# Reading a nanobody interface on a gas vesicle protein

Our starting design is a 113-residue nanobody, modelled against a helix and nearby loops of a gas vesicle protein from Gammaproteobacteria.

The target: MNENNATLTEVVDIDSKDWFLQDLIEITNSGKMTFDITLTVGGFLVSGTLVGGKEYFDGFGEEFSFGLDGEAAEKVKSAFAKNGLMYTETHAPAVPPNYVHLKNARFFHTVGTPVPENRGVWWRGRVSEVVGFSLGALVADDE

The starting nanobody: DVQLVESGGGLVQPGGSLRLSCAASESIADVRVMAWYRQGPGEQRELVAVIWRDGRAFYADSVKGRFTISRDNAKNMVYLLMSNLRPEDTAVYYCNRLRSGPWGQGTQVTVSS

Predicted structure:
Amino acid sequence: MNENNATLTEVVDIDSKDWFLQDLIEITNSGKMTFDITLTVGGFLVSGTLVGGKEYFDGFGEEFSFGLDGEAAEKVKSAFAKNGLMYTETHAPAVPPNYVHLKNARFFHTVGTPVPENRGVWWRGRVSEVVGFSLGALVADDE
Amino acid sequence: DVQLVESGGGLVQPGGSLRLSCAASESIADVRVMAWYRQGPGEQRELVAVIWRDGRAFYADSVKGRFTISRDNAKNMVYLLMSNLRPEDTAVYYCNRLRSGPWGQGTQVTVSS
């Protein structure tokens, strides 16, 4: 009798990837839904807005191209936008996501003074390195 | 493969309500997330609501507070109750799993004054 029949496929987490987090990531990759989220990674809290991979690479390309000439800026944006195509319906693989993308991400070691202090960054991490998460973004004391 | 048959669409006035149904040809009890999508004229298909097996749901900002997704795993049915409909809700509505094909024919919702 095969003990690995369908009832075990959802609960086996051999590679330490949180299926619930993967579901949230798939939702952000499948549409324009986003979530404020706080992740525990490497002993820090990383807090920001969970977004899809396409939005991440479009935004990263925009920021990376800041200060370039119009033609050079458009080449850079286009190059990074191509990386985001793997997160669209046409190109998306049939496997759960391995990466999590945040917009306006800030790092909190202790509550109070985040890094960066004033505004967040585009952040990309591996799902396998997220120890835990909660919905909602952390804010500094006077925010 | 799983066939998905959407129904319940129609023509309604702004402010009206509709209840969409989605019948699946196979069990959805083991499907963690079911979803409703919509596609307006000349637009890309977009996700509007999702529901987990345990009944938790999330909505796109454009429909939050007006639409309610539900699922009946025993009957292999997914529903979308739409209220306070607006012209911009005009689209073909599809149900599916997350990031999965194939698609059904969908059900047309038209909101016009």

We number sequentially along each chain, without an antibody scheme. Every structure and outcome here comes from computer prediction, not from an experiment.

In CDR2, the binder's W52 lies against target F20, L24 and I27 and hydrogen-bonds to D23. Binder L47, V50 and L98 also gather around I27, while R32 in CDR1 leans on target W19 and forms a salt bridge with D23. Each candidate mutates the best design so far, which we call the template.

## V50E, F58N and R99P

Binder V50 touches target I27, F58 meets F35 and L135, and R99 rests on E26. Prediction places this candidate far below the template. No reliable pose emerges. Polar side chains on hydrophobic patches may be costly, and proline restricts CDR3, but we cannot separate the effects.

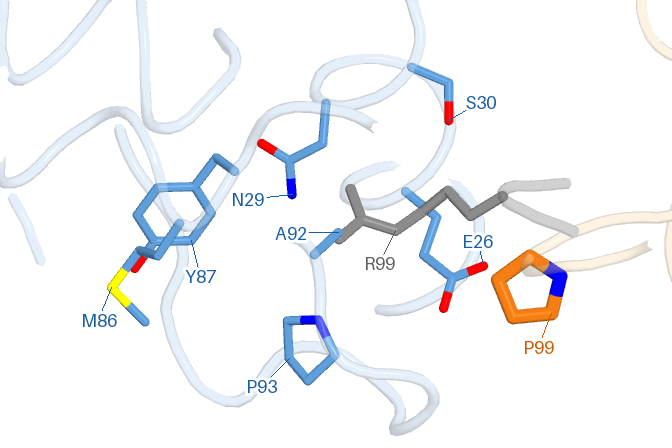
R99P overlaid on the earlier pose near target E26, with the old side chain gray, the new one orange and target residues blue. In every panel, a dashed line is a polar contact in that particular model; the text counts only contacts that most of the models share.

## R32I, Y59F and R99H

Binder R32 pairs with target D23, Y59 grazes M33, and R99 contacts E26. Here's what these mutations do: predicted affinity falls sharply. The model cannot settle on a placement. Isoleucine cannot form the salt bridge, which is one plausible cause.

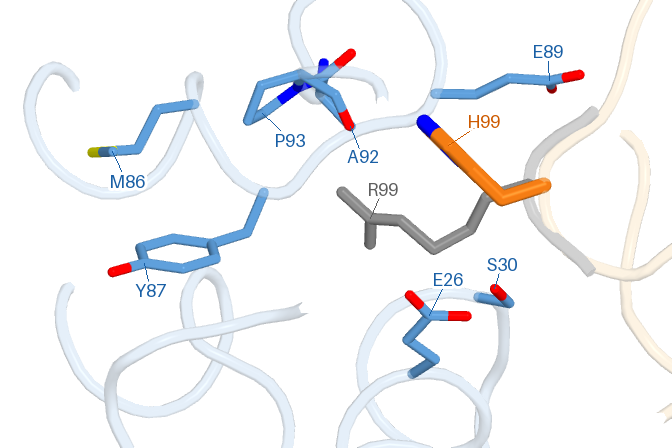
R99H overlaid on the earlier pose, near target E26 and S30.

## F58L and L98N

Binder F58 sits on target F35 and L135, and L98 on E26 and I27. Here modelled binding drops steeply, with no trustworthy pose. Asparagine is probably a poor partner for I27, though neither mutation is tested alone.

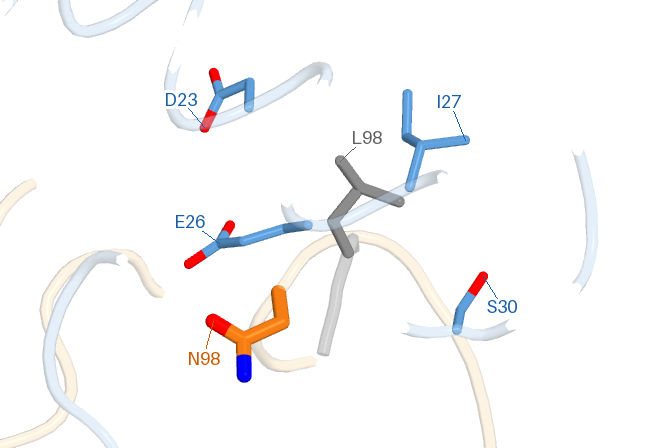
L98N beside target D23, E26 and I27.

## R53S, Y59D and R99L

Binder R53 has no lasting contact, Y59 brushes target M33, and R99 meets E26. The calculation puts this candidate far behind the template. Its placement is uncertain, and those few original contacts do not explain the loss.

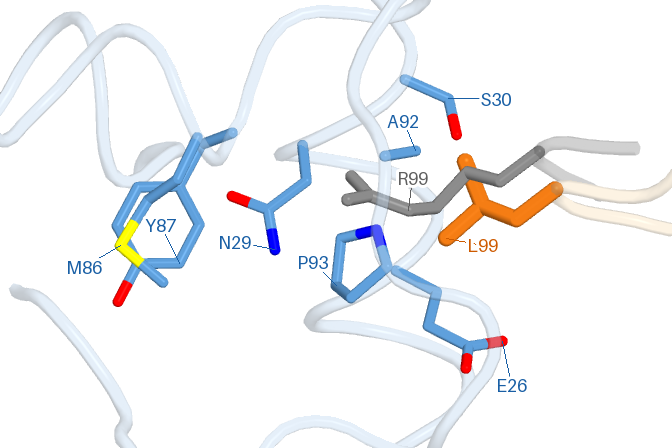
R99L near target E26, N29 and S30.

## R56M and R99Y

Binder R56 holds no steady contact, while R99 lies against target E26. This pair raises predicted affinity and becomes the template.

M56 now reaches target F20. Y99 hydrogen-bonds to D23 and the backbone of Q22 while resting on E26 and P96, and binder W103 picks up target H91. Methionine suits an aromatic neighbour, and tyrosine offers both a flat surface and a hydroxyl, so either could contribute.

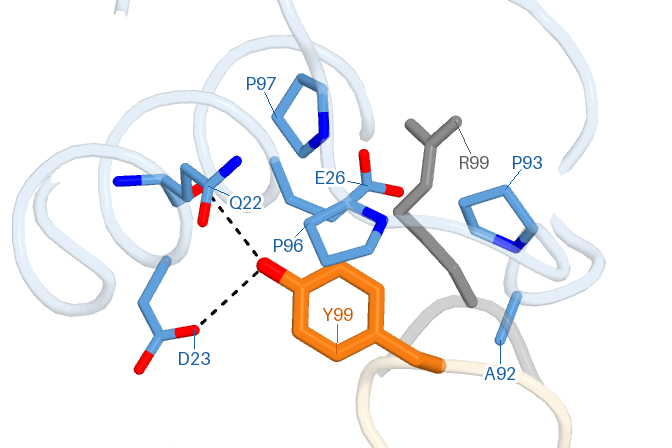
R99Y near target Q22, D23 and P96, with the old binder overlaid on the new pose.

## V50M and Y59V

Binder V50 contacts target I27, and Y59 skims M33. Here computed binding falls a long way.

M50 still touches I27 and binder F58 joins it, but W52 and L98 lose that residue. Binder V59 has no steady partner, and L47 lets go of M33. The longer methionine may crowd its neighbours off I27.

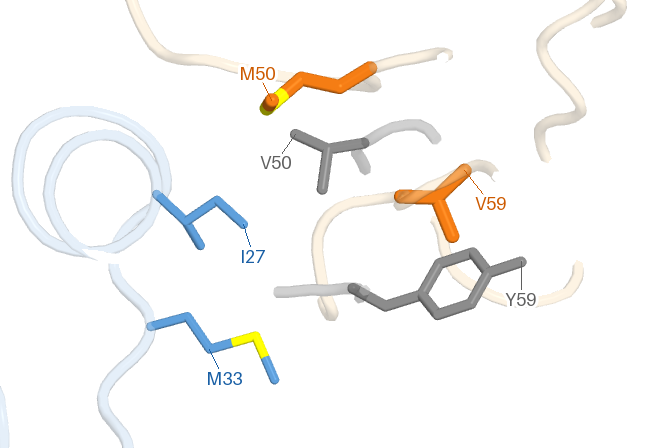
V50M and Y59V with target I27 and M33.

## Y59W and Y99H

Binder Y59 is at the edge of target M33, while Y99 engages Q22, D23, E26 and P96. Prediction ranks this pair below the template.

W59 adds no real contact. H99 keeps all but the bond to Q22, perhaps for lack of reach. Binder F58 also loses its template contact with target L24, and W103 loses H91.

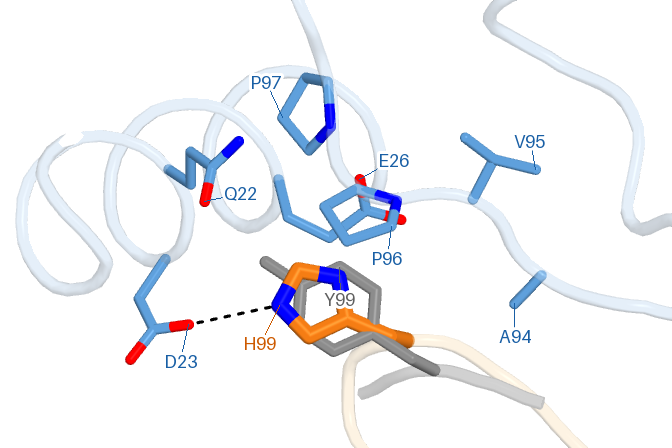
Y99H beside target Q22, D23, E26 and P96.

## V50W and S100Q

Binder V50 sits against target I27, and S100 lightly brushes A92, P93 and A94. These mutations cut predicted affinity heavily and leave no dependable pose. Tryptophan is probably too bulky for the space around I27, although Q100 may share the blame.

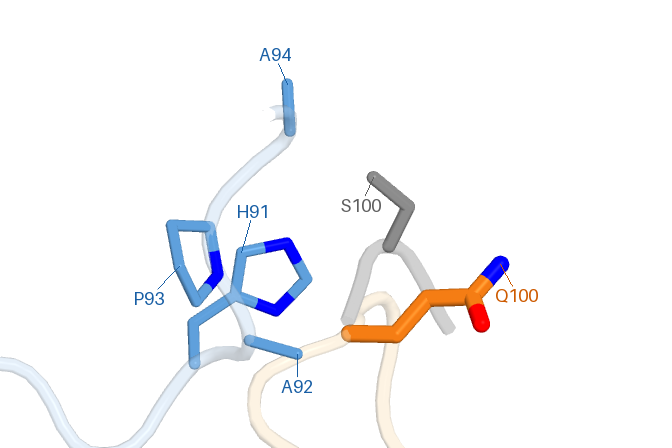
S100Q overlaid on the earlier pose, beside target H91 through A94.

## R97I and L98Y

Binder R97 has no persistent partner, while L98 now spans target D23, E26 and I27. Here modelled binding is much weaker, and the pose is unresolved. Tyrosine may overfill leucine's place, or R97 may help shape CDR3.

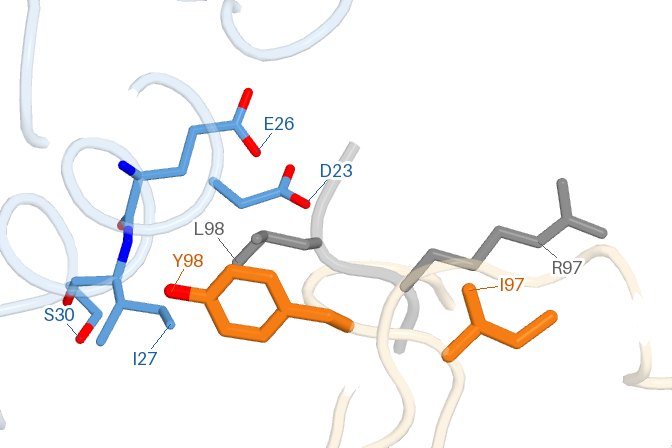
L98Y and R97I near target D23, E26 and I27.

## V50T, Y59M and Y99R

Binder V50 meets target I27, Y59 grazes M33, and Y99 bonds to Q22 and D23. This candidate computes below the template.

T50 and M59 keep the old contacts. R99 forms a salt bridge with D23 but gives up Q22. Binder W52 loses its bond to D23, F58 loses L24, and W103 loses H91. The new salt bridge apparently does not cover those losses.

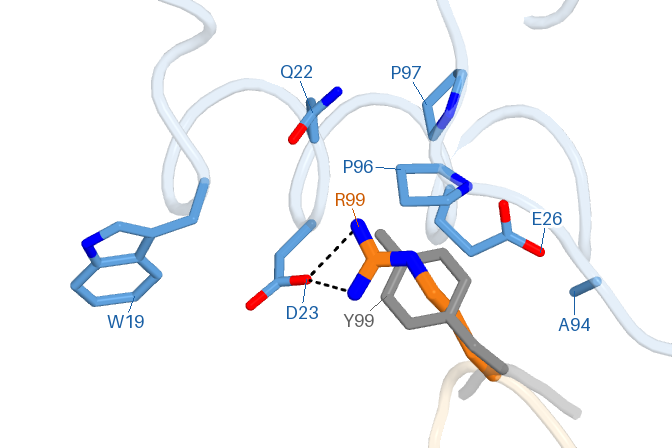
Y99R near target D23, E26 and P96.

## F58L, Y99G and S100E

Binder F58 rests on target L24 and F35, Y99 on E26 and P96 with its bonds to Q22 and D23, and S100 just reaches A92 through A94. Together, these mutations raise predicted affinity, and this becomes the template.

The pose shifts. L58 keeps F35, G99 makes only glancing contacts, and E100 settles against P93 and A94. Binder W103 leaves target H91, whose backbone hydrogen-bonds to that of binder G101 in this pose. Glycine's flexibility may let CDR3 fit the target loop, though no mutation earns the credit alone. Since L58 is tolerated here, L98N looks the likelier culprit in their earlier pairing.

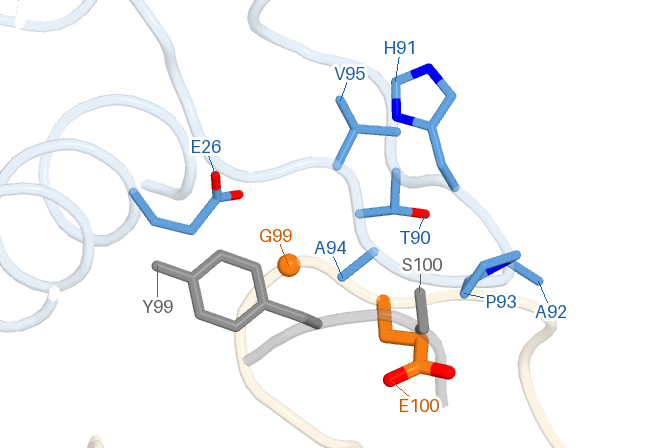
Y99G and S100E along target T90 through V95, with E26.

## W52Y, L98I and G101E

Binder W52 covers target F20, D23, L24 and I27, L98 spans D23, E26 and I27, and G101 bonds to H91. Here predicted binding drops sharply, with no credible placement. A smaller ring, a different branch point and a stiffer backbone could each disturb a close fit.

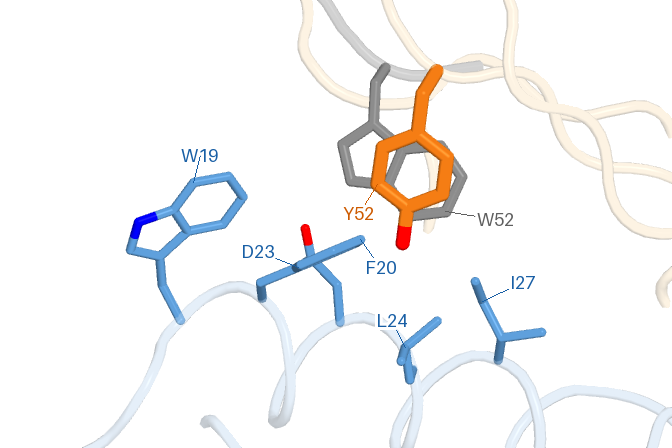
W52Y facing target F20, D23, L24 and I27.

## M56L, G99R and E100G

Binder M56 touches target F20, G99 skirts E26 and the loop around H91, and E100 lies on P93 and A94. The model places this candidate below the template.

L56 keeps F20. R99 forms a salt bridge with D23 and meets E26 and P96, G100 bonds to H91 through its backbone, and binder E46 pairs with target K32. Added salt bridges again fail to deliver, possibly because the side-chain contact with P93 and A94 is gone.

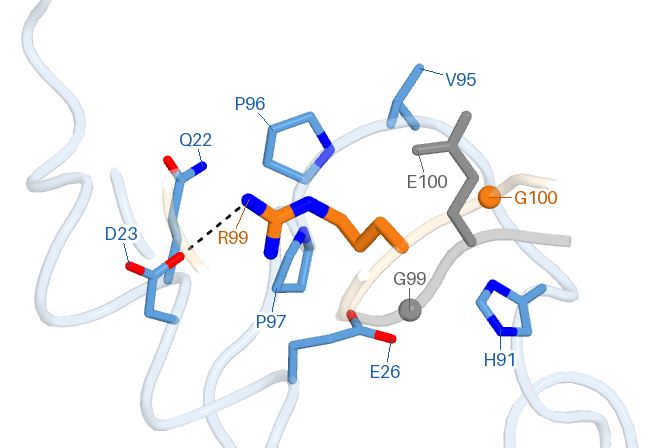
G99R and E100G near target D23, E26, H91 and P96.

## Y59F, L98R and P102W

Binder Y59 and P102 only graze target M33 and A92, respectively, while L98 sits on D23, E26 and I27. This set lowers predicted affinity greatly.

The pose moves, F59 stays marginal, and W102 finds no stable partner. R98 forms salt bridges with D23 and E26 but abandons I27, suggesting that charge cannot replace leucine's fit.

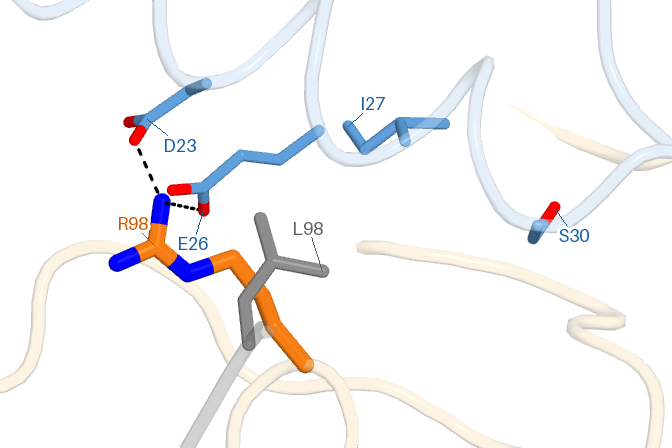
L98R facing target D23, E26 and I27.

## L58F, L98A and E100Q

Binder L58 contacts target F35, L98 lies along the helix at I27, and E100 meets P93 and A94. Here computed binding is far weaker, and no convincing pose appears. Earlier templates carried F58, so suspicion leans toward the gap alanine would leave, though Q100 is not cleared.

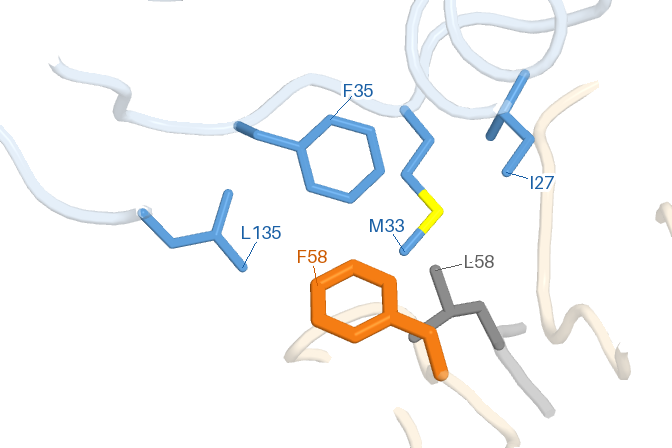
L58F near target F35 and L135.

## V50G, G99P and G101R

Binder V50 touches target I27, G99 skims E26 and the loop, and G101 bonds to H91. Prediction leaves this candidate far below the template.

P99 reaches A94, but G50 and R101 hold no steady contacts. Binder Y37 takes over target S30 from L47. Losing both the I27 contact and the backbone bond probably outweighs the gains.

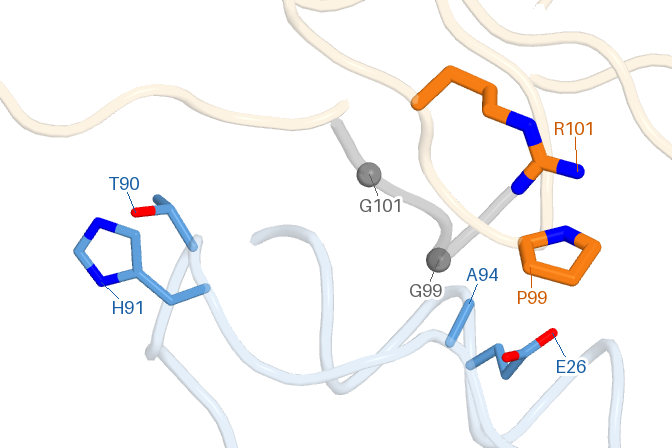
G99P and G101R near target E26, T90, H91 and A94.

## What this target wants

The best design is the F58L, Y99G and S100E candidate, which differs from the start by R56M, F58L, R99G and S100E. It is predicted to bind far better than the start, with moderate confidence in the interface.

Its sequence: DVQLVESGGGLVQPGGSLRLSCAASESIADVRVMAWYRQGPGEQRELVAVIWRDGMALYADSVKGRFTISRDNAKNMVYLLMSNLRPEDTAVYYCNRLGEGPWGQGTQVTVSS

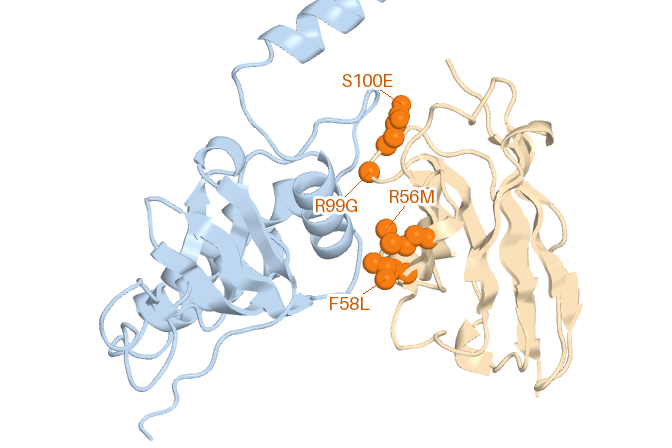
The final complex, with the target pale blue, the binder pale orange and side chains that differ from the start as orange spheres.

Because mutations always came in groups, the lessons for single positions are inferences. The predictions favor a snug hydrophobic cluster around target I27, made of binder L47, V50, W52 and L98, flanked by M56 on target F20 and L58 on F35. They favor keeping the bonds from binder R32 and W52 to target D23. In CDR3, they favor flexible glycines at 99 and 101, with E100 against target P93 and A94.

They disfavor resizing V50 or making it polar, replacing L98, and adding a side chain at 101. Every candidate that changes Y59 also falls behind, which its slight contact does not explain. And although the target helix is acidic, putting arginine at binder 98 or 99 never improves the prediction: fit appears to matter more than extra salt bridges.